# Nanobody edits against a Nostoc STAS/SEC14 domain-containing protein

The nanobody covers a largely hydrophobic surface of a STAS/SEC14 domain-containing protein from Nostoc, where helices flank strands and charged side chains line the rim. All structures and binding changes described here are computational predictions rather than experimental observations.

Target sequence: MVNIIDNLEQSYCVIQIGEEVTEQDTQNYLARFTHLINHQERIGFAFQYLGGKPRKSKAGEKMEGEWLRVHKKELEKYCLGIAMVTSPSIESLLKRIILKGAGKRLFGCDCELFYSLDKAEEWFKTRSQSR

Starting nanobody: QVQLQESGGGLVQTGGSLRLSCKASGRFSSLILVAWSRQAPGKQREFVASINLASGGTYYSGSVKGRFTVSRDNAKETVYLQMNDLKPEDSAVYYCAALRRFLSFQSFGGKFYWGRGTQVTVSS

Computed backbone of the complex, before any changes:
């Protein structure tokens, strides 16, 4: 289950991840991302994990990889940043340690891990106010 | 798939040294991070040290900084934890964990591979 919440006046979009991410879910949010980067000057994306470890589709992950290969330059230009929002744990601490470098290499834009959506929103606000 | 196997644990006296090994069988080149954690009886598992396999950068918890060193041998697909000046409070089960390189947005939800752990006991 994936929910998409646009906060376009605040220049970000939230992707809420539940128990499972299907191929259709992946297609849906990638279509939204394509629309947003074509129609917004700068936009942030937050992935909010609502619970345990989501089940994923191999086809969906492959589709995402191809989307990134095609749109990386647009992300570098138009993406305010990519936020991961999850609960504190030893795994999330470890991911936070490396996310900035690994995420930027993959996405072309800055990546951060937060323990609340409020902190991610503050981060996007700060970035939307600066160039 | 990546499988992790820790070794090198045992009984050592205060002030002694041990070297732990974490051998990653499978796709070592697909990993971006290897980390050590530990858990003493009745306590929460805590971070010890990590190594970024792309940059070689290392990071240590305050309780072990200066005494422990993490390193790697890519040819042996192994990460090491050198533990010097050991203290009774270092007694714990030590676990290694590995994270694969991020390949997509969904990789953020990807899980770590964990080893079974190796016991370190530091006597007075």
């Amino acid at each position: 289950m994936v929910n998409i919440i646009d906060n376009l006046e605040q220049s970000y979009c939230v992707i809420q991840i539940g128990e499972e991410v299907t191929e259709q879910d992946t297609q849906n949010y990638l279509a939204r991302f394509t629309h947003l980067i074509n129609h917004q000057e700068r936009i942030g994306f937050a992935f909010q994990y609502l619970g345990g470890k989501p089940r994923k589709s191999k086809a969906g992950e492959k589709m995402e990889g191809e989307w990134l290969r095609v749109h990386k330059k647009e992300l570098e230009k138009y993406c305010l940043g990519i936020a991961m929002v999850t609960s504190p744990s030893i795994e999330s601490l470890l991911k936070r340690i490396i996310l900035k470098g690994a995420g930027k290499r993959l996405f072309g834009c800055d990546c951060e891990l937060f323990y609340s959506l409020d902190k991610a929103e503050e981060w996007f606000k700060t970035r939307s106010q600066s160039r | 798939q990546v499988q992790l196997q820790e070794s090198g644990g045992g009984l050592v006296q205060t002030g002694g040294s041990l070297r732990l090994s974490c051998k990653a069988s499978g796709r070592f080149s697909s990993l971006i991070l290897v980390a050590w954690s530990r858990q003493a009886p009745g306590k929460q598992r805590e971070f010890v040290a990590s190594i970024n396999l792309a940059s070689g950068g290392t990071y240590y918890s305050g309780s072990v900084k200066g005494r422990f060193t993490v390193s790697r041998d890519n040819a042996k697909e192994t990460v090491y934890l050198q533990m010097n000046d050991l203290k009774p409070e270092d007694s714990a089960v030590y676990y290694c964990a590995a994270l694969r390189r991020f390949l997509s947005f969904q990789s953020f939800g990807g899980k770590f591979y964990w080893g079974r752990g190796t016991q370190v006991t530091v006597s007075s």

Numbering is sequential along each chain, not by an antibody scheme, and all edits are in the binder. Initially, binder CDR1, CDR2 and framework residues cover the target helix carrying L94, I97 and I98, while CDR3 reaches the strands and the helix carrying E64. This design is the first lead, and each variant is built on and compared with the current lead.

## Variant 1

The CDR3 edits F105L, F108H and G109A rank lower. Binder position 105 loses target L30, F33 and W67, while H108 trades hydrophobic partners, including target M84 and L99, for a hydrogen bond to T86. A109 gives up a backbone bond to target Y49, and the binder repositions. Reduced hydrophobic burial may be responsible.

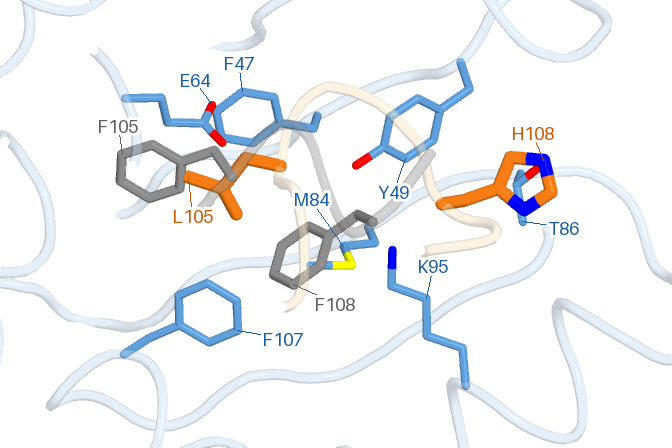
F105L and F108H near target F47, M84 and T86, with old side chains gray, new ones orange and target residues blue. Throughout, dashed lines are the polar contacts of just the one model drawn; some don't hold up in repeat predictions, and the text doesn't count them.

## Variant 2

L99M, K111Q and F112K in CDR3 are strongly disfavored by the calculation, which finds no reliable binding arrangement. The original side chains meet target K95, K53 and the E91/L94/K95 patch, respectively. Replacing a ring with lysine beside target K95 could be costly, but that edit is not isolated.

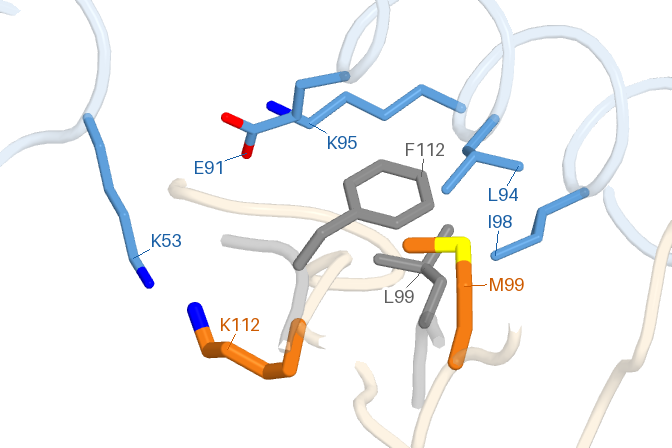
F112K and L99M with target E91, L94 and K95.

## Variant 3

G109W leaves predicted affinity essentially unchanged. Glycine offers only a backbone bond to target Y49, whereas tryptophan hydrogen-bonds to it and also contacts target I17, F47 and P54. Rearranged contacts at binder F102 and F105 may offset the gain.

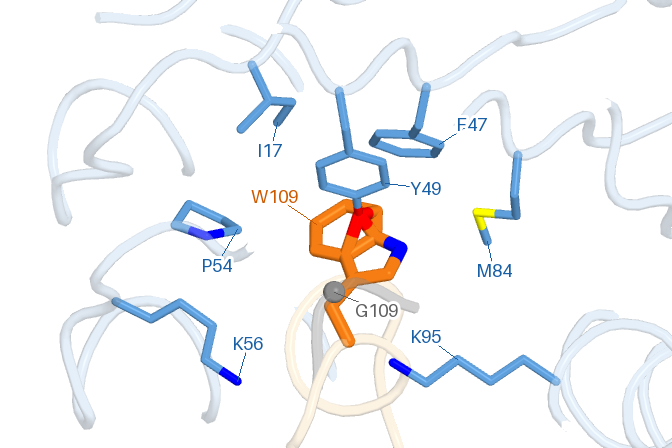
G109W with target I17, F47, Y49 and P54.

## Variant 4

With S107L in CDR3, predicted affinity falls. Serine only grazes target K56, while leucine reaches target F107 and makes a backbone bond to K95. Binder L99 and F102 lose some contacts, but the exchange does not clearly explain the decline.

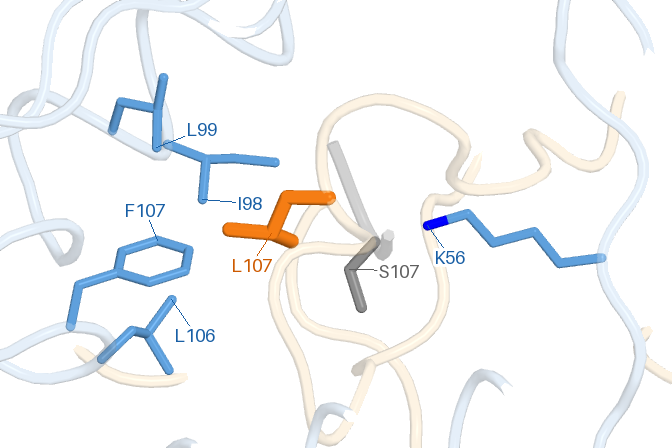
S107L with target K56 and F107.

## Variant 5

L33F, A54D and Q106S, one in each CDR, are favored by the calculation and become the current lead. Binder F33 adds target I97 to L94 and I98, extending hydrophobic cover of that helix. D54 brings a complementary charge near target R105, though contact is marginal. S106 gives up glutamine's bonds to target T26 and Y29 but hydrogen-bonds to K56 and E64. The contributions cannot be separated.

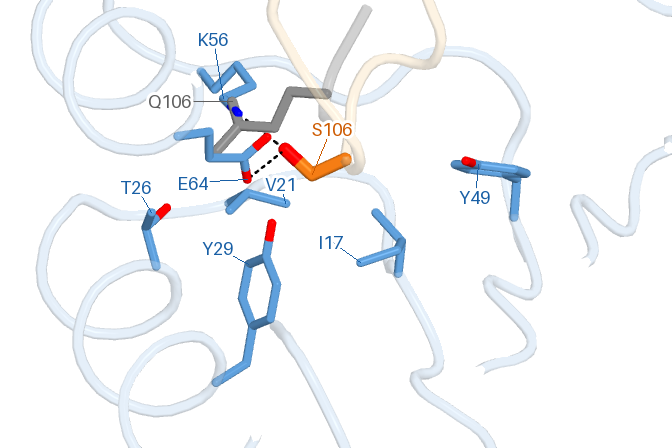
Q106S with target T26, Y29, K56 and E64.

## Variant 6

L103W and F108L in CDR3 are predicted to be tolerated, without improving on the lead. Position 103 exchanges a backbone bond to target G65 for contact with target M84, L99, L106 and F107. Binder L108 loses target L99 but retains Y49, M84 and L113, so hydrophobic cover is largely preserved.

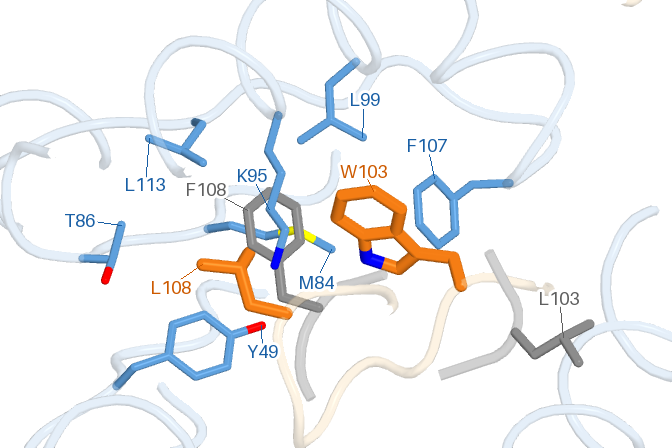
F108L and L103W with target M84, L99 and F107.

## Variant 7

F102P with G109W is predicted to be advantageous, and both edits are carried forward. Proline keeps target L106 but releases F107. Where glycine has no persistent partner, W109 lies against target Y49, M84, T86, K95 and L113, hydrogen-bonding to Y49 and, through its backbone, K95. Since G109W is neutral in variant 3, any benefit from it probably depends on the surrounding loop, which proline may stiffen.

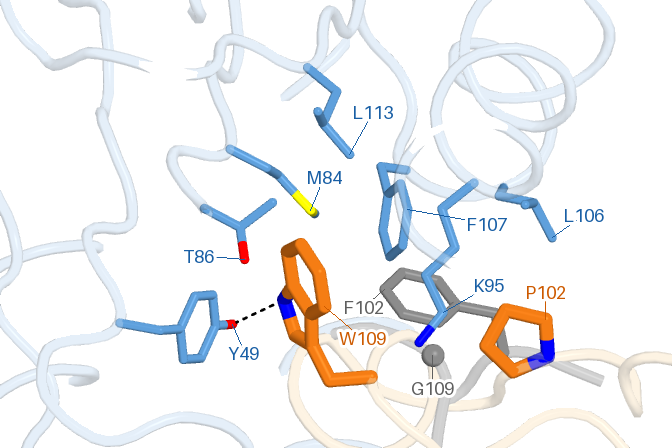
G109W and F102P with target Y49, M84, L106 and L113.

## Variant 8

S104Y and S106H in CDR3 rank below the current lead. Y104 extends from target E64 to G65 and L68, and H106 exchanges a bond to target K56 for one to Y29. Binder P102 and F112 lose target L106 and I98, respectively, suggesting that the added bulk displaces other parts of the loop.

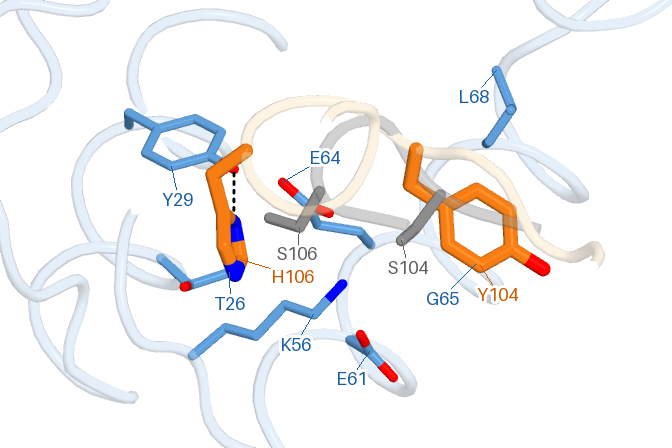
S106H and S104Y with target Y29, K56, E64 and L68.

## Variant 9

N52I in CDR2 and F108I in CDR3 rank level with the lead, which is retained. I52 settles against target G101 and A102, which asparagine only brushes. I108 keeps target M84 and L99 but loses K95, I98 and F107, so opposing effects may cancel.

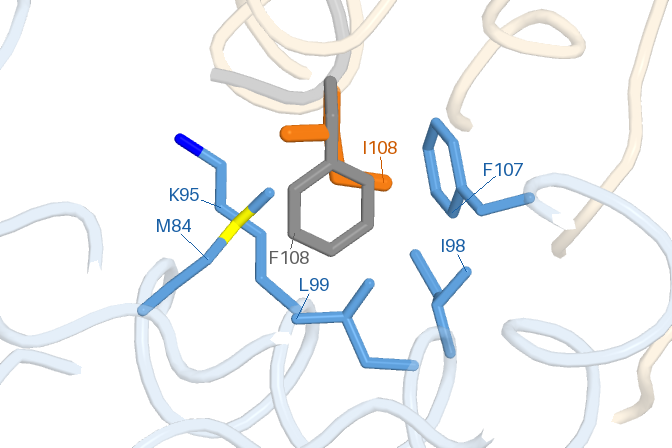
F108I with target M84, K95, I98, L99 and F107.

## Variant 10

A35I in CDR1 is predicted to be severely damaging. Isoleucine retains alanine's contact with target L94 and adds I98, but binder F33 moves off target L94 and I97 toward A102 and L106. The branched side chain apparently crowds a close fit against the helix.

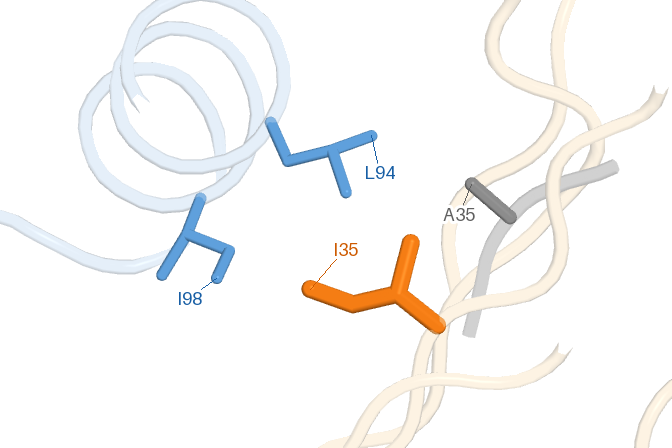
A35I with target L94 and I98.

## Variant 11

With N52I alone, predicted affinity rises, and this becomes the current lead. Isoleucine again makes firmer contact with target G101 and A102, whose small size plausibly leaves room for a nonpolar partner. Binder R101 also leaves the like-charged target R105 and rests against L106. The comparison suggests that F108I cancels this benefit in variant 9.

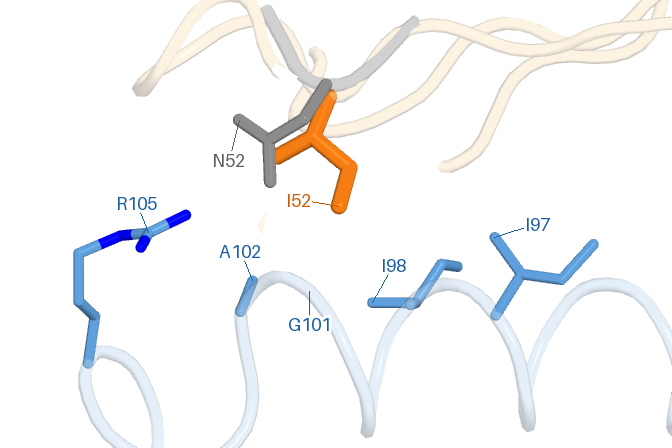
N52I with target G101, A102 and R105.

## Variant 12

The CDR3 edits F105Y, S106H and F112Y rank far lower. Y105 loses target F33, W67 and E64, and H106 again swaps the bond to target K56 for Y29. Y112 bonds to the backbone of target K95 but releases I98. A hydroxyl may suit the hydrophobic site around binder 105 poorly, although any of these edits could contribute.

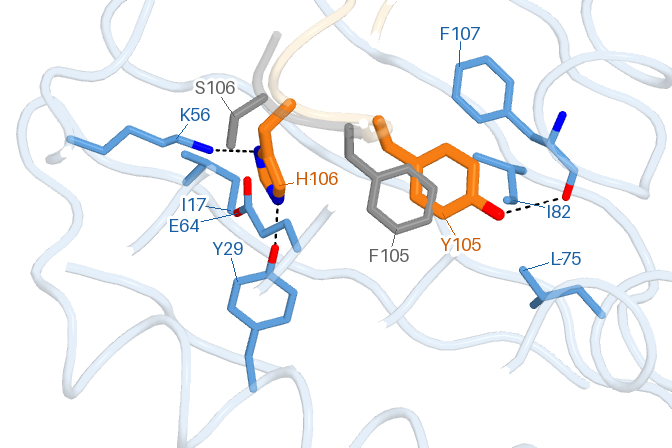
F105Y and S106H with target Y29, K56, I82 and F107.

## Variant 13

F108E and G110E in CDR3 are disfavored by the calculation. E108 contacts target Y49 but abandons M84, I98, L99 and F107, while position 110 loses its backbone bond to target K95 without finding another partner. Placing a charge where a ring covered hydrophobic residues is a likely cost.

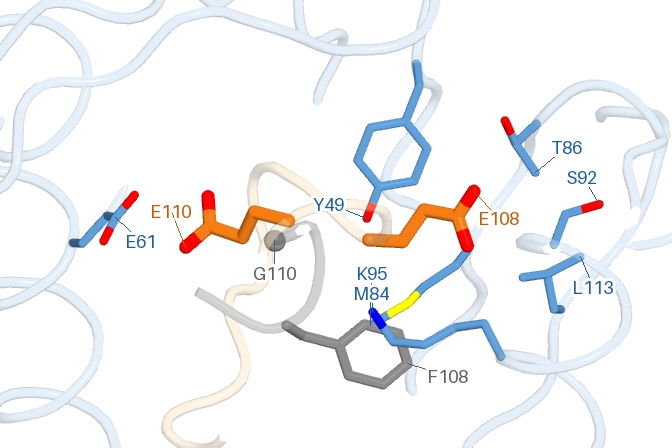
F108E and G110E with target Y49, M84 and K95, the old binder overlaid on the new pose.

## Variant 14

L99P in CDR3 lowers predicted affinity. Proline keeps target I98 but loses K95, and binder F105 loses its contact and backbone bond with target E64. A backbone constraint near the loop's base may disturb its tip.

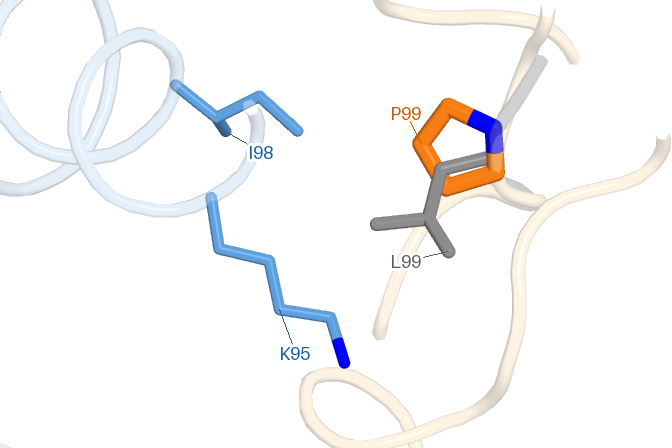
L99P with target K95 and I98.

## Variant 15

Y59K in CDR2 is neutral in the calculation and is not adopted. Lysine contacts target I97 as tyrosine does, probably through its aliphatic stem, so a ring appears unnecessary here.

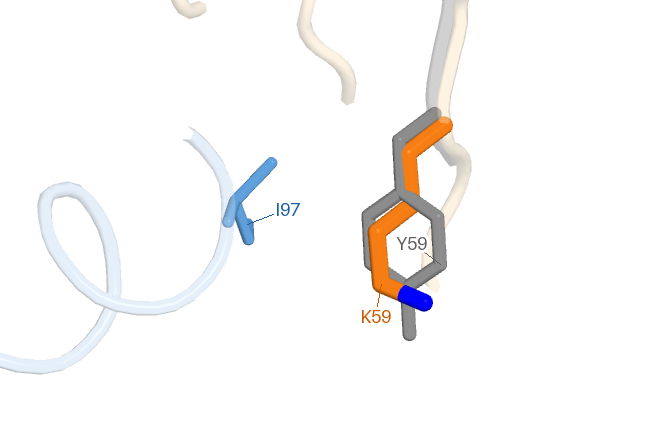
Y59K with target I97.

## Variant 16

F105L with G110D is predicted to be tolerated, and the lead stands. L105 retains target F47, I82 and F107 but loses F33, E64 and W67. D110 keeps the backbone bond to target K95 and adds a salt bridge to K53, though it sits near the like-charged E61. That bridge may compensate for the smaller hydrophobic side chain.

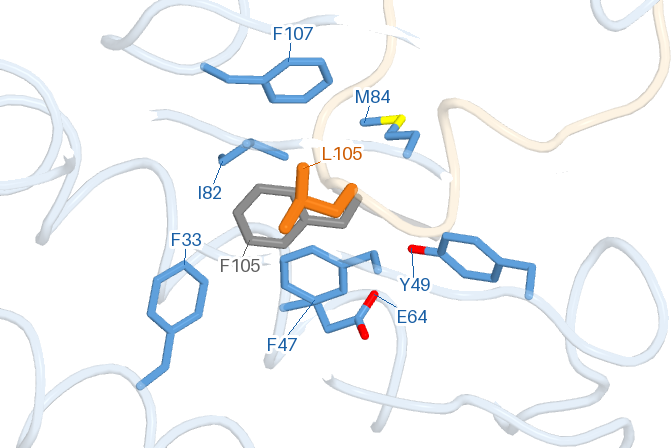
F105L with target F33, F47, I82 and F107.

## Variant 17

Predicted affinity falls with L99F and F105S. Binder F99 meets target K95 and I98 as leucine does, whereas S105 keeps none of phenylalanine's contacts, and binder S106 loses its bond to target K56. The vacated hydrophobic site is the likelier cause.

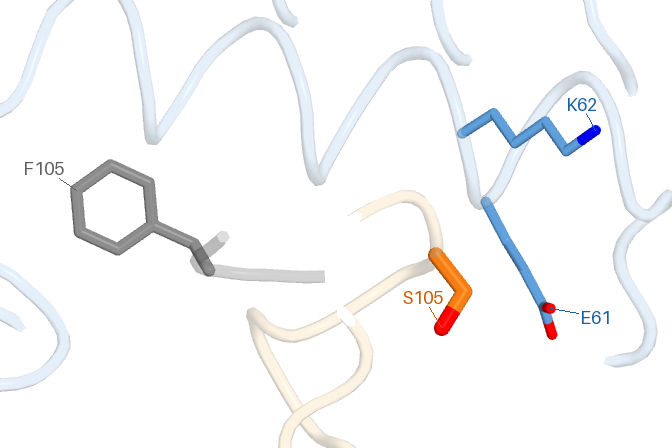
F105S with target E61 and K62, the old binder overlaid on the new pose.

## Variant 18

F33W, S55Y and F105M are strongly disfavored by the calculation. Binder W33 leaves target L94 and I97, keeping I98 and reaching A102. Y55 in CDR2, like serine, only skims target R105, and M105 loses target I82. The binder moves, breaking its D54 salt bridge to target R105 and its A35 contact with L94. The larger ring at 33 may be responsible, but is not tested alone.

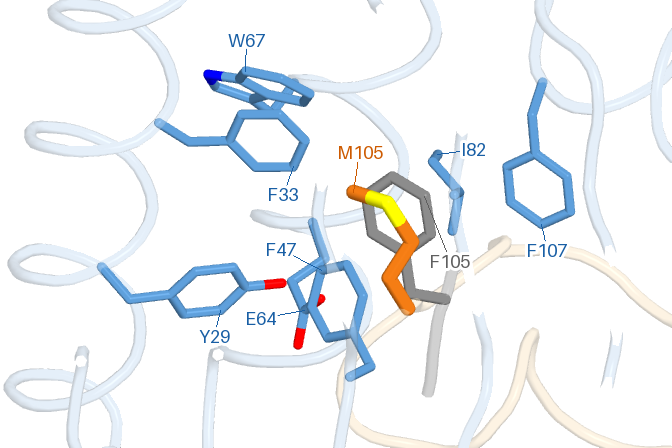
F105M with target F33, F47, W67 and I82.

## The final design and what the target favors

Variant 11 is the best design, carrying L33F, N52I, A54D, F102P, Q106S and G109W. It ranks far above the starting nanobody, with a confidently predicted interface.

Final sequence: QVQLQESGGGLVQTGGSLRLSCKASGRFSSLIFVAWSRQAPGKQREFVASIILDSGGTYYSGSVKGRFTVSRDNAKETVYLQMNDLKPEDSAVYYCAALRRPLSFSSFWGKFYWGRGTQVTVSS

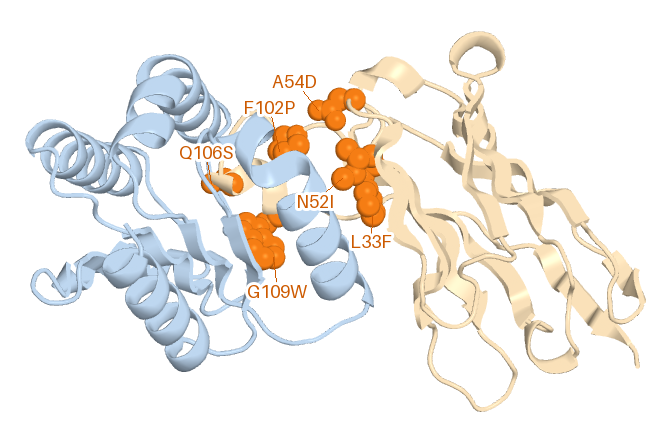
The final complex, with the target pale blue, the binder pale orange and side chains differing from the start as orange spheres.

The predictions favor a hydrophobic CDR3 core. Binder F105 fills the site formed by target F33, F47, W67, I82 and F107, while F108 and W109 cover target Y49, M84, L99 and L113. Leucine is tolerated at 105 or 108, in each case alongside another edit.

Along target residues 90–102, the calculation favors a close nonpolar fit from binder F33, a small A35, I52, L99 and F112, supported by framework F47 and W114. Binder 59 accepts tyrosine or lysine.

Polar groups are best placed at the rim: small serines at binder 104 and 106 by target E64 and K56, and D54 against target R105. The backbone of binder 108–110 bonds to target K95.

The predictions argue against isoleucine at binder 35, proline at 99 and leucine at 107. Less certainly, because these edits occur only in combinations, they disfavor polar or charged side chains at 105, 108 and 112, and larger rings at 33 or any ring at 104 and 106.